Biochemist: The target is the anti-sigma factor antagonist from Mycolicibacterium: MSPDPATCTIDERRIGAVTVLAVTGTVDMITSPQLEAALTAAIAETPQAIIVDLSAVDFLASTGMGVLVAAHDALPAGIRFAVVADGPATSRPLDLIGFAGVLGVVPTLDAALSAVTG

The starting minibinder is: SPAATRRYMLNTLDVLERVVRKELRKAKRRGKPEHVKTFKKLLKKIKKLRKALKAGEDLGKVLYAFNALFDRAIAYVFKVVDENAAEDAANNN

Structure prediction before any mutation:
Amino acid sequence: MSPDPATCTIDERRIGAVTVLAVTGTVDMITSPQLEAALTAAIAETPQAIIVDLSAVDFLASTGMGVLVAAHDALPAGIRFAVVADGPATSRPLDLIGFAGVLGVVPTLDAALSAVTG
Amino acid sequence: SPAATRRYMLNTLDVLERVVRKELRKAKRRGKPEHVKTFKKLLKKIKKLRKALKAGEDLGKVLYAFNALFDRAIAYVFKVVDENAAEDAANNN
Repeated sequence: MSPDPATCTIDERRIGAVTVLAVTGTVDMITSPQLEAALTAAIAETPQAIIVDLSAVDFLASTGMGVLVAAHDALPAGIRFAVVADGPATSRPLDLIGFAGVLGVVPTLDAALSAVTG
Repeated sequence: SPAATRRYMLNTLDVLERVVRKELRKAKRRGKPEHVKTFKKLLKKIKKLRKALKAGEDLGKVLYAFNALFDRAIAYVFKVVDENAAEDAANNN
């Protein structure tokens, strides 16, 4: 079978009171519903913070960026949010369009944990 | 919500327009007429889409056009930014 050109896997884990969604692969119009569903479920659990780790994402389309912004905008008061991104597929477009500050984009998971627990 | 989605698209088009206008000015300064032409076309498409959003056009159609325009514009901007960086590096040796 030919390789699937668009795949997205999301691994959820807890680090203390922080939920981390580790995303792998492509986030585009086809796969972004998976990310949206994972974020919705994570928010419903009312953690102290949510980190979306994009370090293994190869491509982040506008629909994926829209999912991140929508999740950030829908956060109940008191839940903190950060995005791990440090590469041409993720942090570069987020920075160019001005979403990096709003989403709390940082280059490493350790930096994201520090930002949401400090 | 449909209202939140429409607001997201409008805000994003505003940012995208600012980015494209910045790159258009650079393309003019660098004497890159093919890039100037493309950026002007992108600006026209951004304006058309903004009008459709404000007029309340069907959100499904607008969302599809928005994603296609955004992804194409960002790809083109990065192509030009990378070309400029390579040109600057060559001029600085």

Structural biologist: All the structures and binding outcomes we discuss are computed predictions, not measurements.

Biochemist: In the first round, what's the verdict on the binder mutation F78P?

Structural biologist: Unfavourable, with weaker predicted binding. Phe78, on the binder's third helix, rests against the target's Arg92, Pro93 and Leu96. With proline, the binder can't be placed reliably on the target. Proline lacks the backbone NH that a helix uses for hydrogen bonding, so it may distort this segment. The starting design remains the parent.

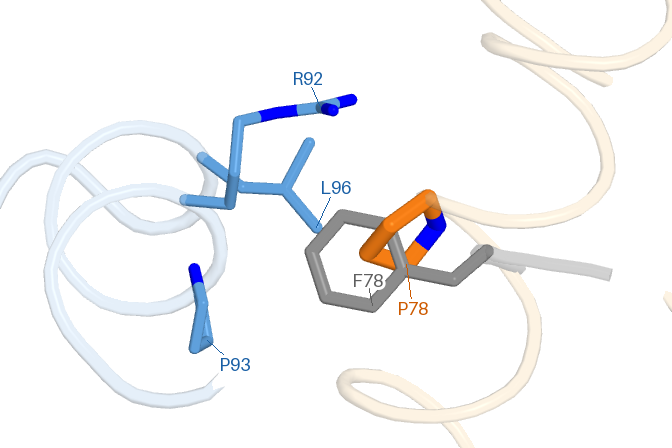
F78P, with the old side chain in gray, the new one in orange, and the target's Arg92, Pro93 and Leu96 in blue. Throughout, dashed lines are the polar contacts of just the one model drawn; the description keeps to bonds found in a majority of the models.

Biochemist: Is F78L a gain-of-affinity substitution?

Structural biologist: Yes, predicted affinity improves greatly. Leucine keeps the contacts with target Arg92, Pro93 and Leu96. Binder Ile74 now meets target Pro93, and binder Asn67 settles against target Ser62, although binder Asp71 loses a hydrogen bond to that serine. A smaller hydrophobic residue that suits a helix may let the surfaces fit more closely. F78L is carried forward.

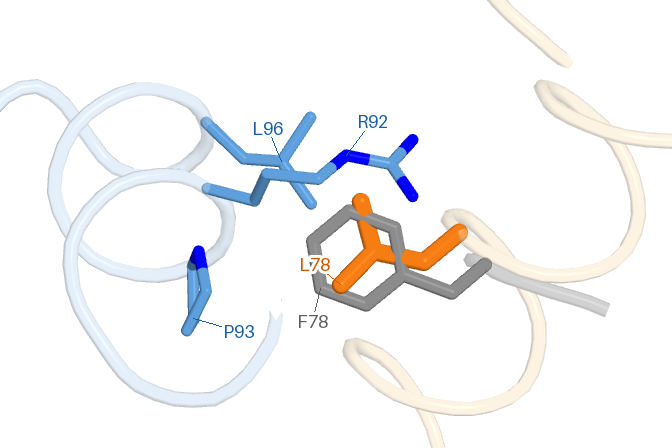
F78L beside the target's Arg92, Pro93 and Leu96.

Biochemist: Is Y8T harmful or helpful?

Structural biologist: Very harmful, according to the prediction. Tyr8, on the binder's first helix, covers target Gly66, Val69 and Phe99. Threonine seems too short to reach that nonpolar surface and makes no lasting contact. Binder Leu16 also loses touch with target Ile97, and binder Asn67 fits less closely against target Ser62. The parent keeps Tyr8.

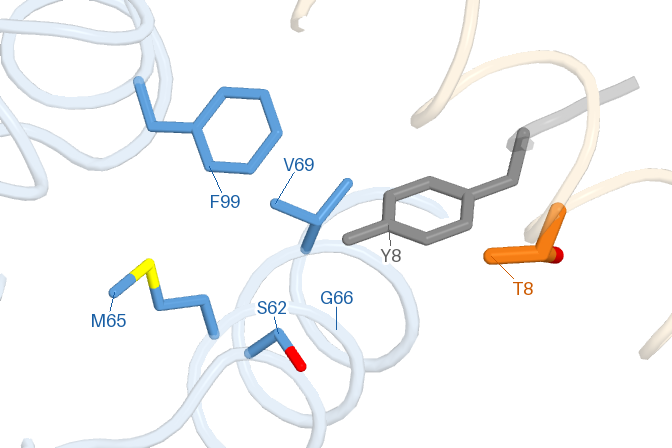
Y8T with target residues Ser62, Met65, Gly66, Val69 and Phe99.

Biochemist: Suppose someone swaps in A68M. Would that be an upgrade for binding?

Structural biologist: Yes, a predicted upgrade, though the contacts don't explain it. Neither alanine nor methionine consistently touches the target from this position on the third helix. A68M joins F78L in the parent.

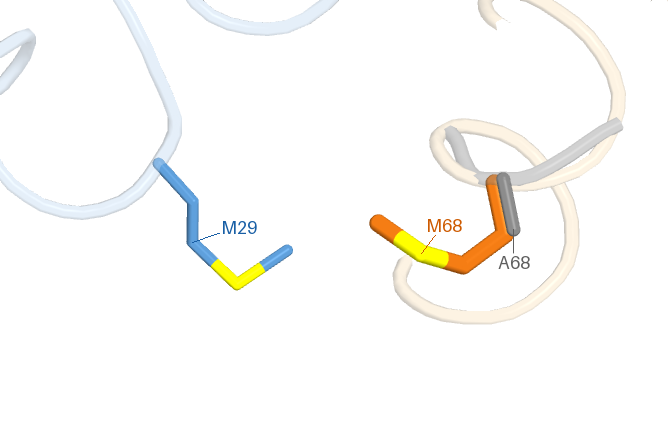
A68M shown with the target's Met29.

Biochemist: What's the verdict on N67H?

Structural biologist: Unfavourable, with weaker modelled binding. Asn67, on the binder's third helix, hydrogen-bonds to target Ser62 and lies against both it and Thr63. Histidine preserves those interactions and also reaches target Met29, so lost contacts can't account for the result. Perhaps the ring is awkward to accommodate in this parent. Asn67 stays.

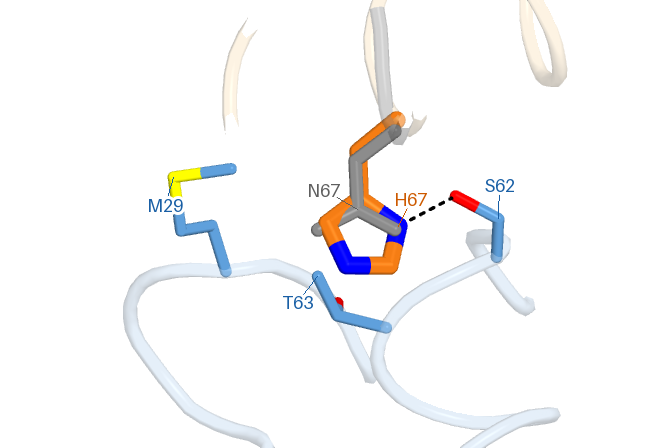
N67H with the target's Met29, Ser62 and Thr63.

Biochemist: Does N67E bring a gain in affinity?

Structural biologist: No, it sharply reduces predicted affinity. Glutamate hydrogen-bonds to the target's Thr63 and Met29 backbone, but gives up Ser62. Binder Tyr8 changes partners too, leaving target Val69 and bonding to the backbone of target Ser62 and Gly66. The new bonds apparently don't make up for losing asparagine's hold on Ser62 and bringing a charge into the interface. The parent is unchanged.

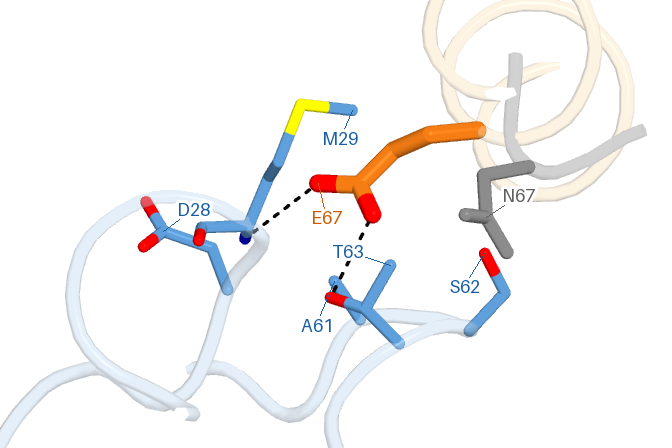
N67E among target residues Asp28, Met29, Ala61, Ser62 and Thr63.

Biochemist: Is V77I harmful or helpful?

Structural biologist: Neither, apparently: predicted binding is about the same. Both side chains touch target Leu96 from the binder's third helix, and isoleucine's extra carbon finds no new partner. The parent retains Val77.

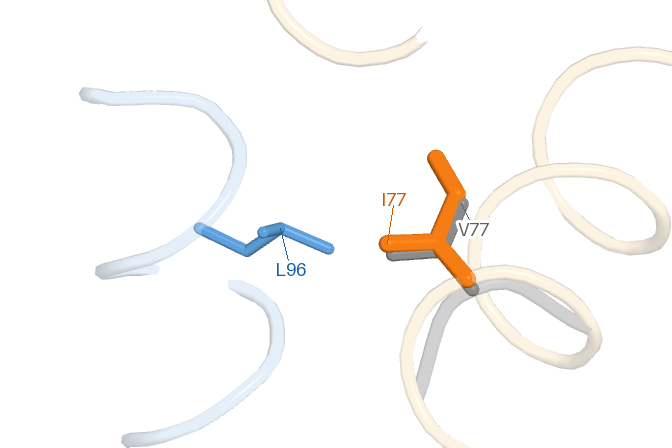
V77I next to the target's Leu96.

Biochemist: Would swapping in D82A be an upgrade?

Structural biologist: No, a predicted downgrade. Asp82, on the binder's third helix, forms a salt bridge with target Arg92. Alanine has neither the charge nor the reach to replace it. Binder Asn67 also trades close packing against target Ser62 for a backbone hydrogen bond, but the missing charge pair is the likelier cause. Asp82 stays.

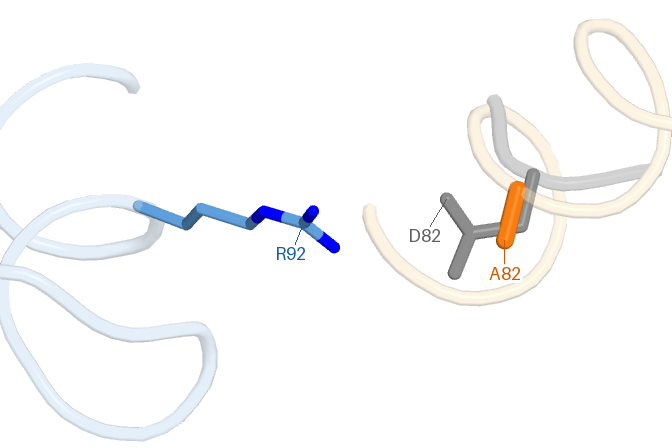
D82A with the target's Arg92.

Biochemist: And the verdict on D71H?

Structural biologist: Strongly unfavourable, with much weaker predicted binding. Asp71, on the binder's third helix, sits against target Ala61 and hydrogen-bonds to the backbone of target Ser62. A small carboxylate is well suited to accepting a bond from a backbone NH. Histidine loses both interactions and touches target Phe59 instead. Elsewhere, binder Tyr8 exchanges target Val69 for bonds to the target backbone, and binder Leu63 meets target Met29. None of this seems to replace the aspartate, which the parent keeps.

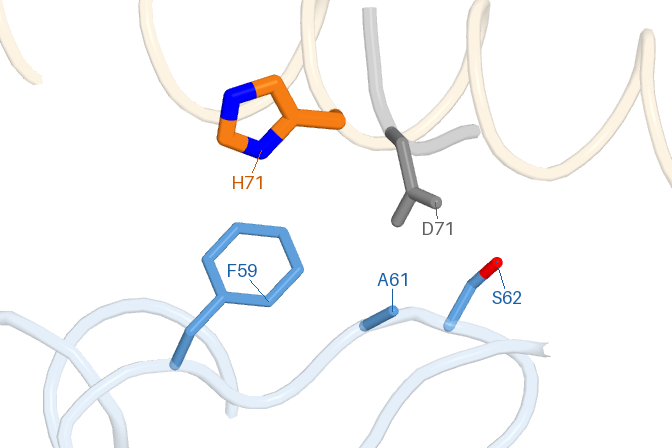
D71H alongside target residues Phe59, Ala61 and Ser62.

Biochemist: Is T12F a gain-of-affinity mutation?

Structural biologist: No, computed affinity drops. Thr12, on the binder's first helix, only grazes target Ile97 and Phe99. Phenylalanine reaches target Met65, Gly66 and Phe99, but binder Tyr8 loses target Val69 and Phe99, and binder Leu16 loses target Ile97. The large ring probably makes its contacts at its neighbours' expense. Thr12 remains.

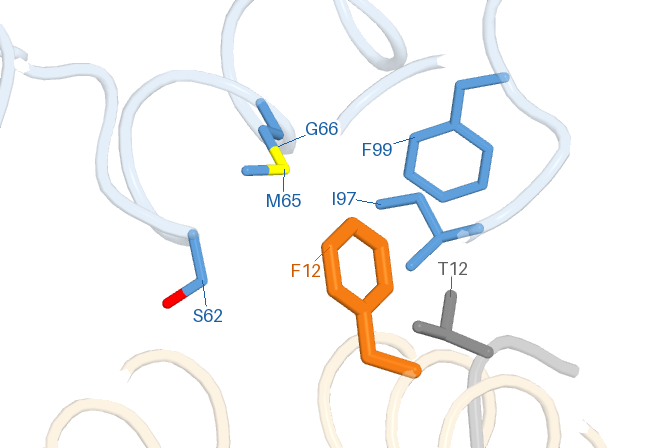
T12F with the target's Ser62, Met65, Gly66, Ile97 and Phe99.

Biochemist: Does L16F hurt or help?

Structural biologist: It hurts predicted binding badly. Leu16, also on the binder's first helix, nestles against target Ile97, whereas phenylalanine merely skims Leu96 and Ile97. Binder Thr12 gains contact with target Phe99, but binder Phe70 loses target Met65, among other shifts. Leucine and phenylalanine are both hydrophobic, so shape probably matters here. The parent keeps Leu16.

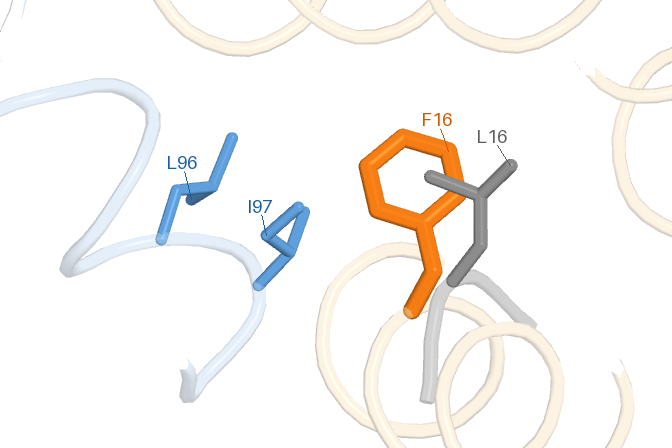
L16F near the target's Leu96 and Ile97.

Biochemist: Suppose N67T goes in. Is that an upgrade?

Structural biologist: No, a large downgrade in the prediction. Threonine touches target Met29 and Thr63 but loses Ser62, hydrogen bond included. Being polar evidently isn't sufficient, and this shorter, branched side chain may be unable to reach the serine. As with glutamate, a steep decline accompanies the loss of that bond. Asn67 stays.

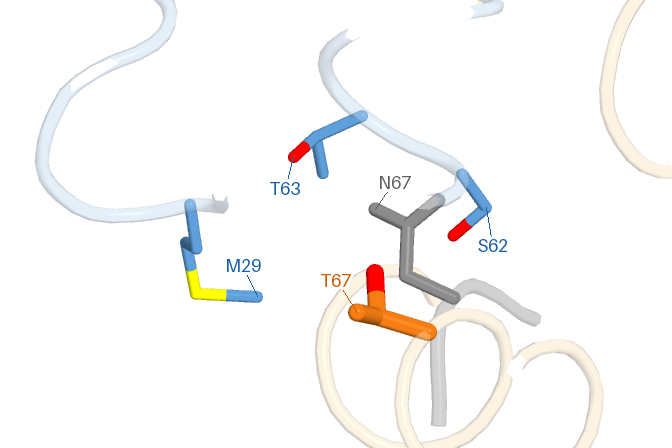
N67T with target residues Met29, Ser62 and Thr63.

Biochemist: What's the verdict on L78I in this round?

Structural biologist: Unfavourable: binding is expected to weaken. Leucine in this parent contacts target Pro93 and Leu96, and so does isoleucine, leaving no obvious explanation there. Isoleucine branches closer to the backbone, which may suit the helix or the local fit less well. Leu78 is retained.

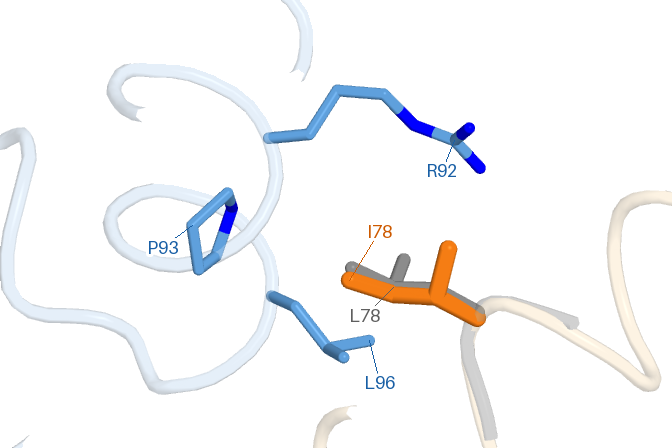
L78I beside the target's Pro93 and Leu96.

Biochemist: Does D71A increase affinity?

Structural biologist: No, predicted affinity falls steeply. Alanine gives up target Ala61 and the bond to the Ser62 backbone. Binder Asn67 also loses its close fit with target Ser62 and Thr63, and binder Tyr8 leaves target Phe99, although binder Leu63 picks up target Met29. With both a larger and a smaller replacement faring so poorly, the carboxylate itself looks important. Asp71 stays.

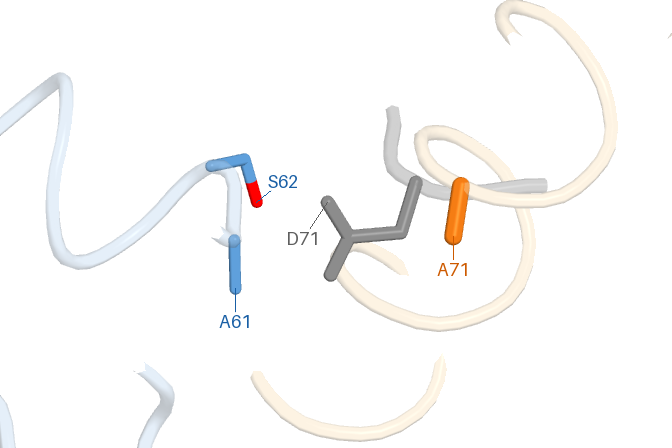
D71A with the target's Ala61 and Ser62.

Biochemist: Is F70M harmful or helpful?

Structural biologist: Helpful, by the prediction. Phe70, on the binder's third helix, lies against target Ser62, Met65 and Ile97. Methionine keeps Ser62 and Ile97, while binder Ile74 takes over target Met65 and binder Thr12 meets target Phe99. A slimmer, flexible side chain may give the surrounding residues room to settle. The parent now carries A68M/F70M/F78L.

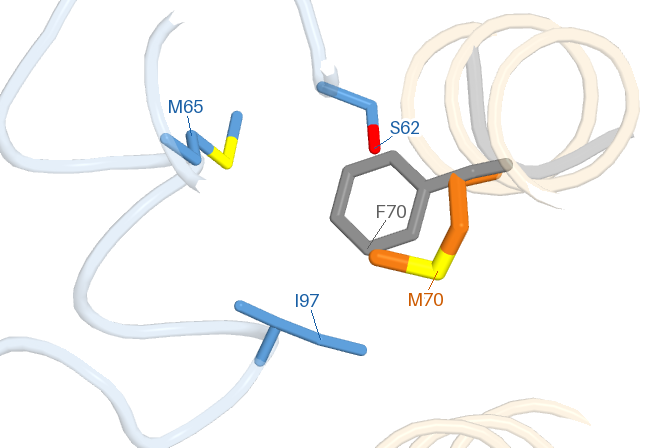
F70M among the target's Ser62, Met65 and Ile97.

Biochemist: Suppose someone puts N67H into this parent. Would that be an upgrade?

Structural biologist: No, more of a wash for predicted binding. Like asparagine, histidine hydrogen-bonds to target Ser62 and touches both it and Thr63. In the earlier parent it also reaches target Met29 and is unfavourable, so its effect seems to depend on the nearby binder residue at position 70. Asn67 remains.

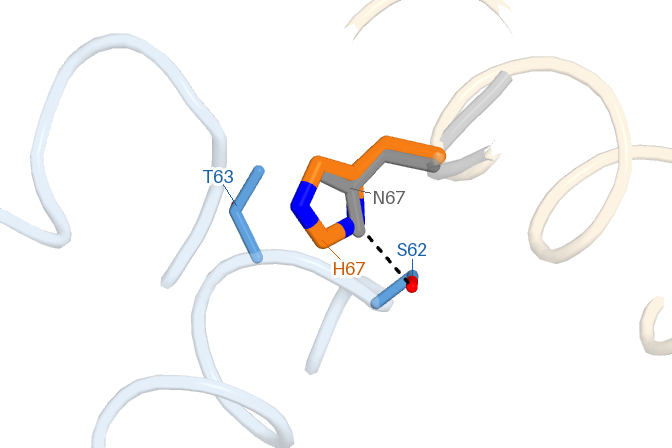
N67H next to target residues Ser62 and Thr63.

Biochemist: What's the verdict on T12D?

Structural biologist: Very unfavourable, with far weaker modelled binding. Binder Thr12 now rests on target Phe99, which aspartate hardly reaches. Binder Tyr8 also leaves Phe99 and hydrogen-bonds to target Asp73, while binder Ile74 loses target Met65. A charge is probably costly beside this hydrophobic patch, where it would have to shed water. The parent keeps Thr12.

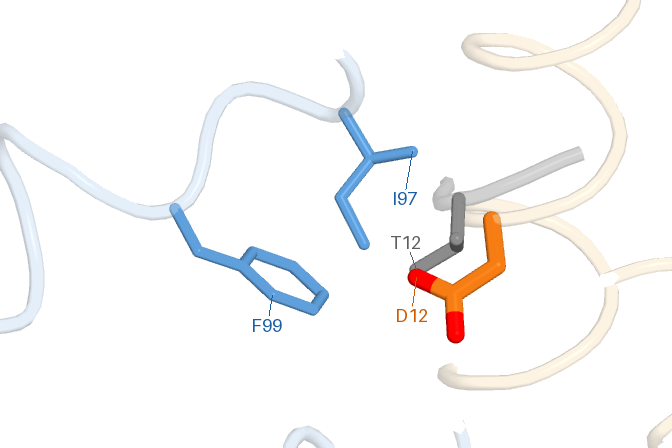
T12D with the target's Ile97 and Phe99.

Biochemist: Is Y64L a gain-of-affinity substitution?

Structural biologist: No, predicted affinity is essentially unchanged. Tyr64, on the binder's third helix, leans on target Met29, and leucine only brushes it. That suggests this contact contributes little. Tyr64 stays.

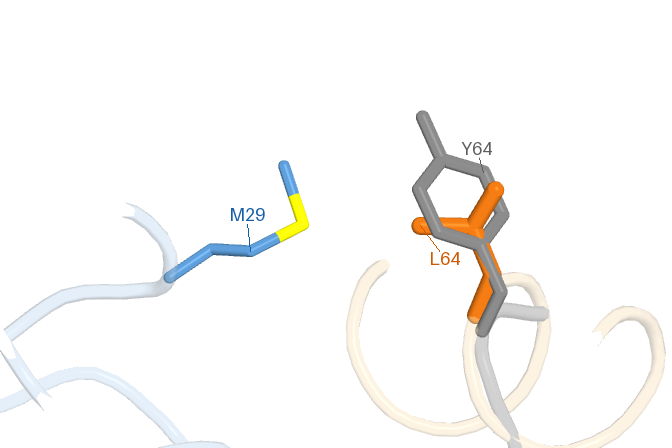
Y64L beside the target's Met29.

Biochemist: Which design comes out best overall?

Structural biologist: The one carrying A68M/F70M/F78L. It is predicted to bind far better than the starting design, and its interface is modelled with confidence. Its sequence is: SPAATRRYMLNTLDVLERVVRKELRKAKRRGKPEHVKTFKKLLKKIKKLRKALKAGEDLGKVLYAFNMLMDRAIAYVLKVVDENAAEDAANNN

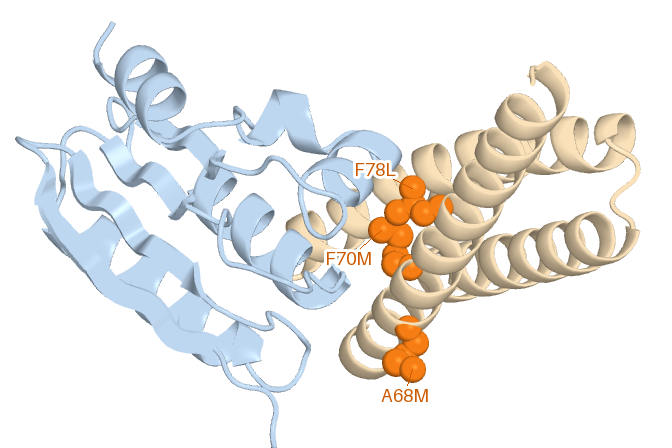
The whole final complex, with the target in pale blue, the binder in pale orange, and side chains that differ from the start as orange spheres.

Biochemist: So what does this target want from a binder?

Structural biologist: The predictions favor a closely fitted hydrophobic face with specific polar anchors. On the binder's first helix, that means a large Tyr8 over target Val69 and Phe99, a small, uncharged Thr12 beside Phe99, and Leu16 against target Ile97. Binder Val15 and Val19 extend that face over target Ile97 and Leu96, though no round varies them.

On the third helix, they favor methionine at 70 and leucine at 78 over phenylalanine. Binder Met70 meets target Ser62 and Ile97, binder Leu78 meets target Arg92, Pro93 and Leu96, and binder Ile74 fills in between. The preferred polar anchors are Asn67 bonding to target Ser62, Asp71 bonding to that serine's backbone, and Asp82 pairing with target Arg92. Methionine is also favored at binder position 68, for unclear reasons, while leucine at 64 and isoleucine at 77 are tolerated.

The changes to avoid in the binder are proline or isoleucine at 78, phenylalanine at 12 or 16, a negative charge at 12 or 67, shortening Tyr8 to threonine, and anything that breaks those polar anchors. In these predictions, extra bulk or new contacts count for little when they displace the interactions around the target's Ser62 or its hydrophobic patch of Leu96, Ile97 and Phe99.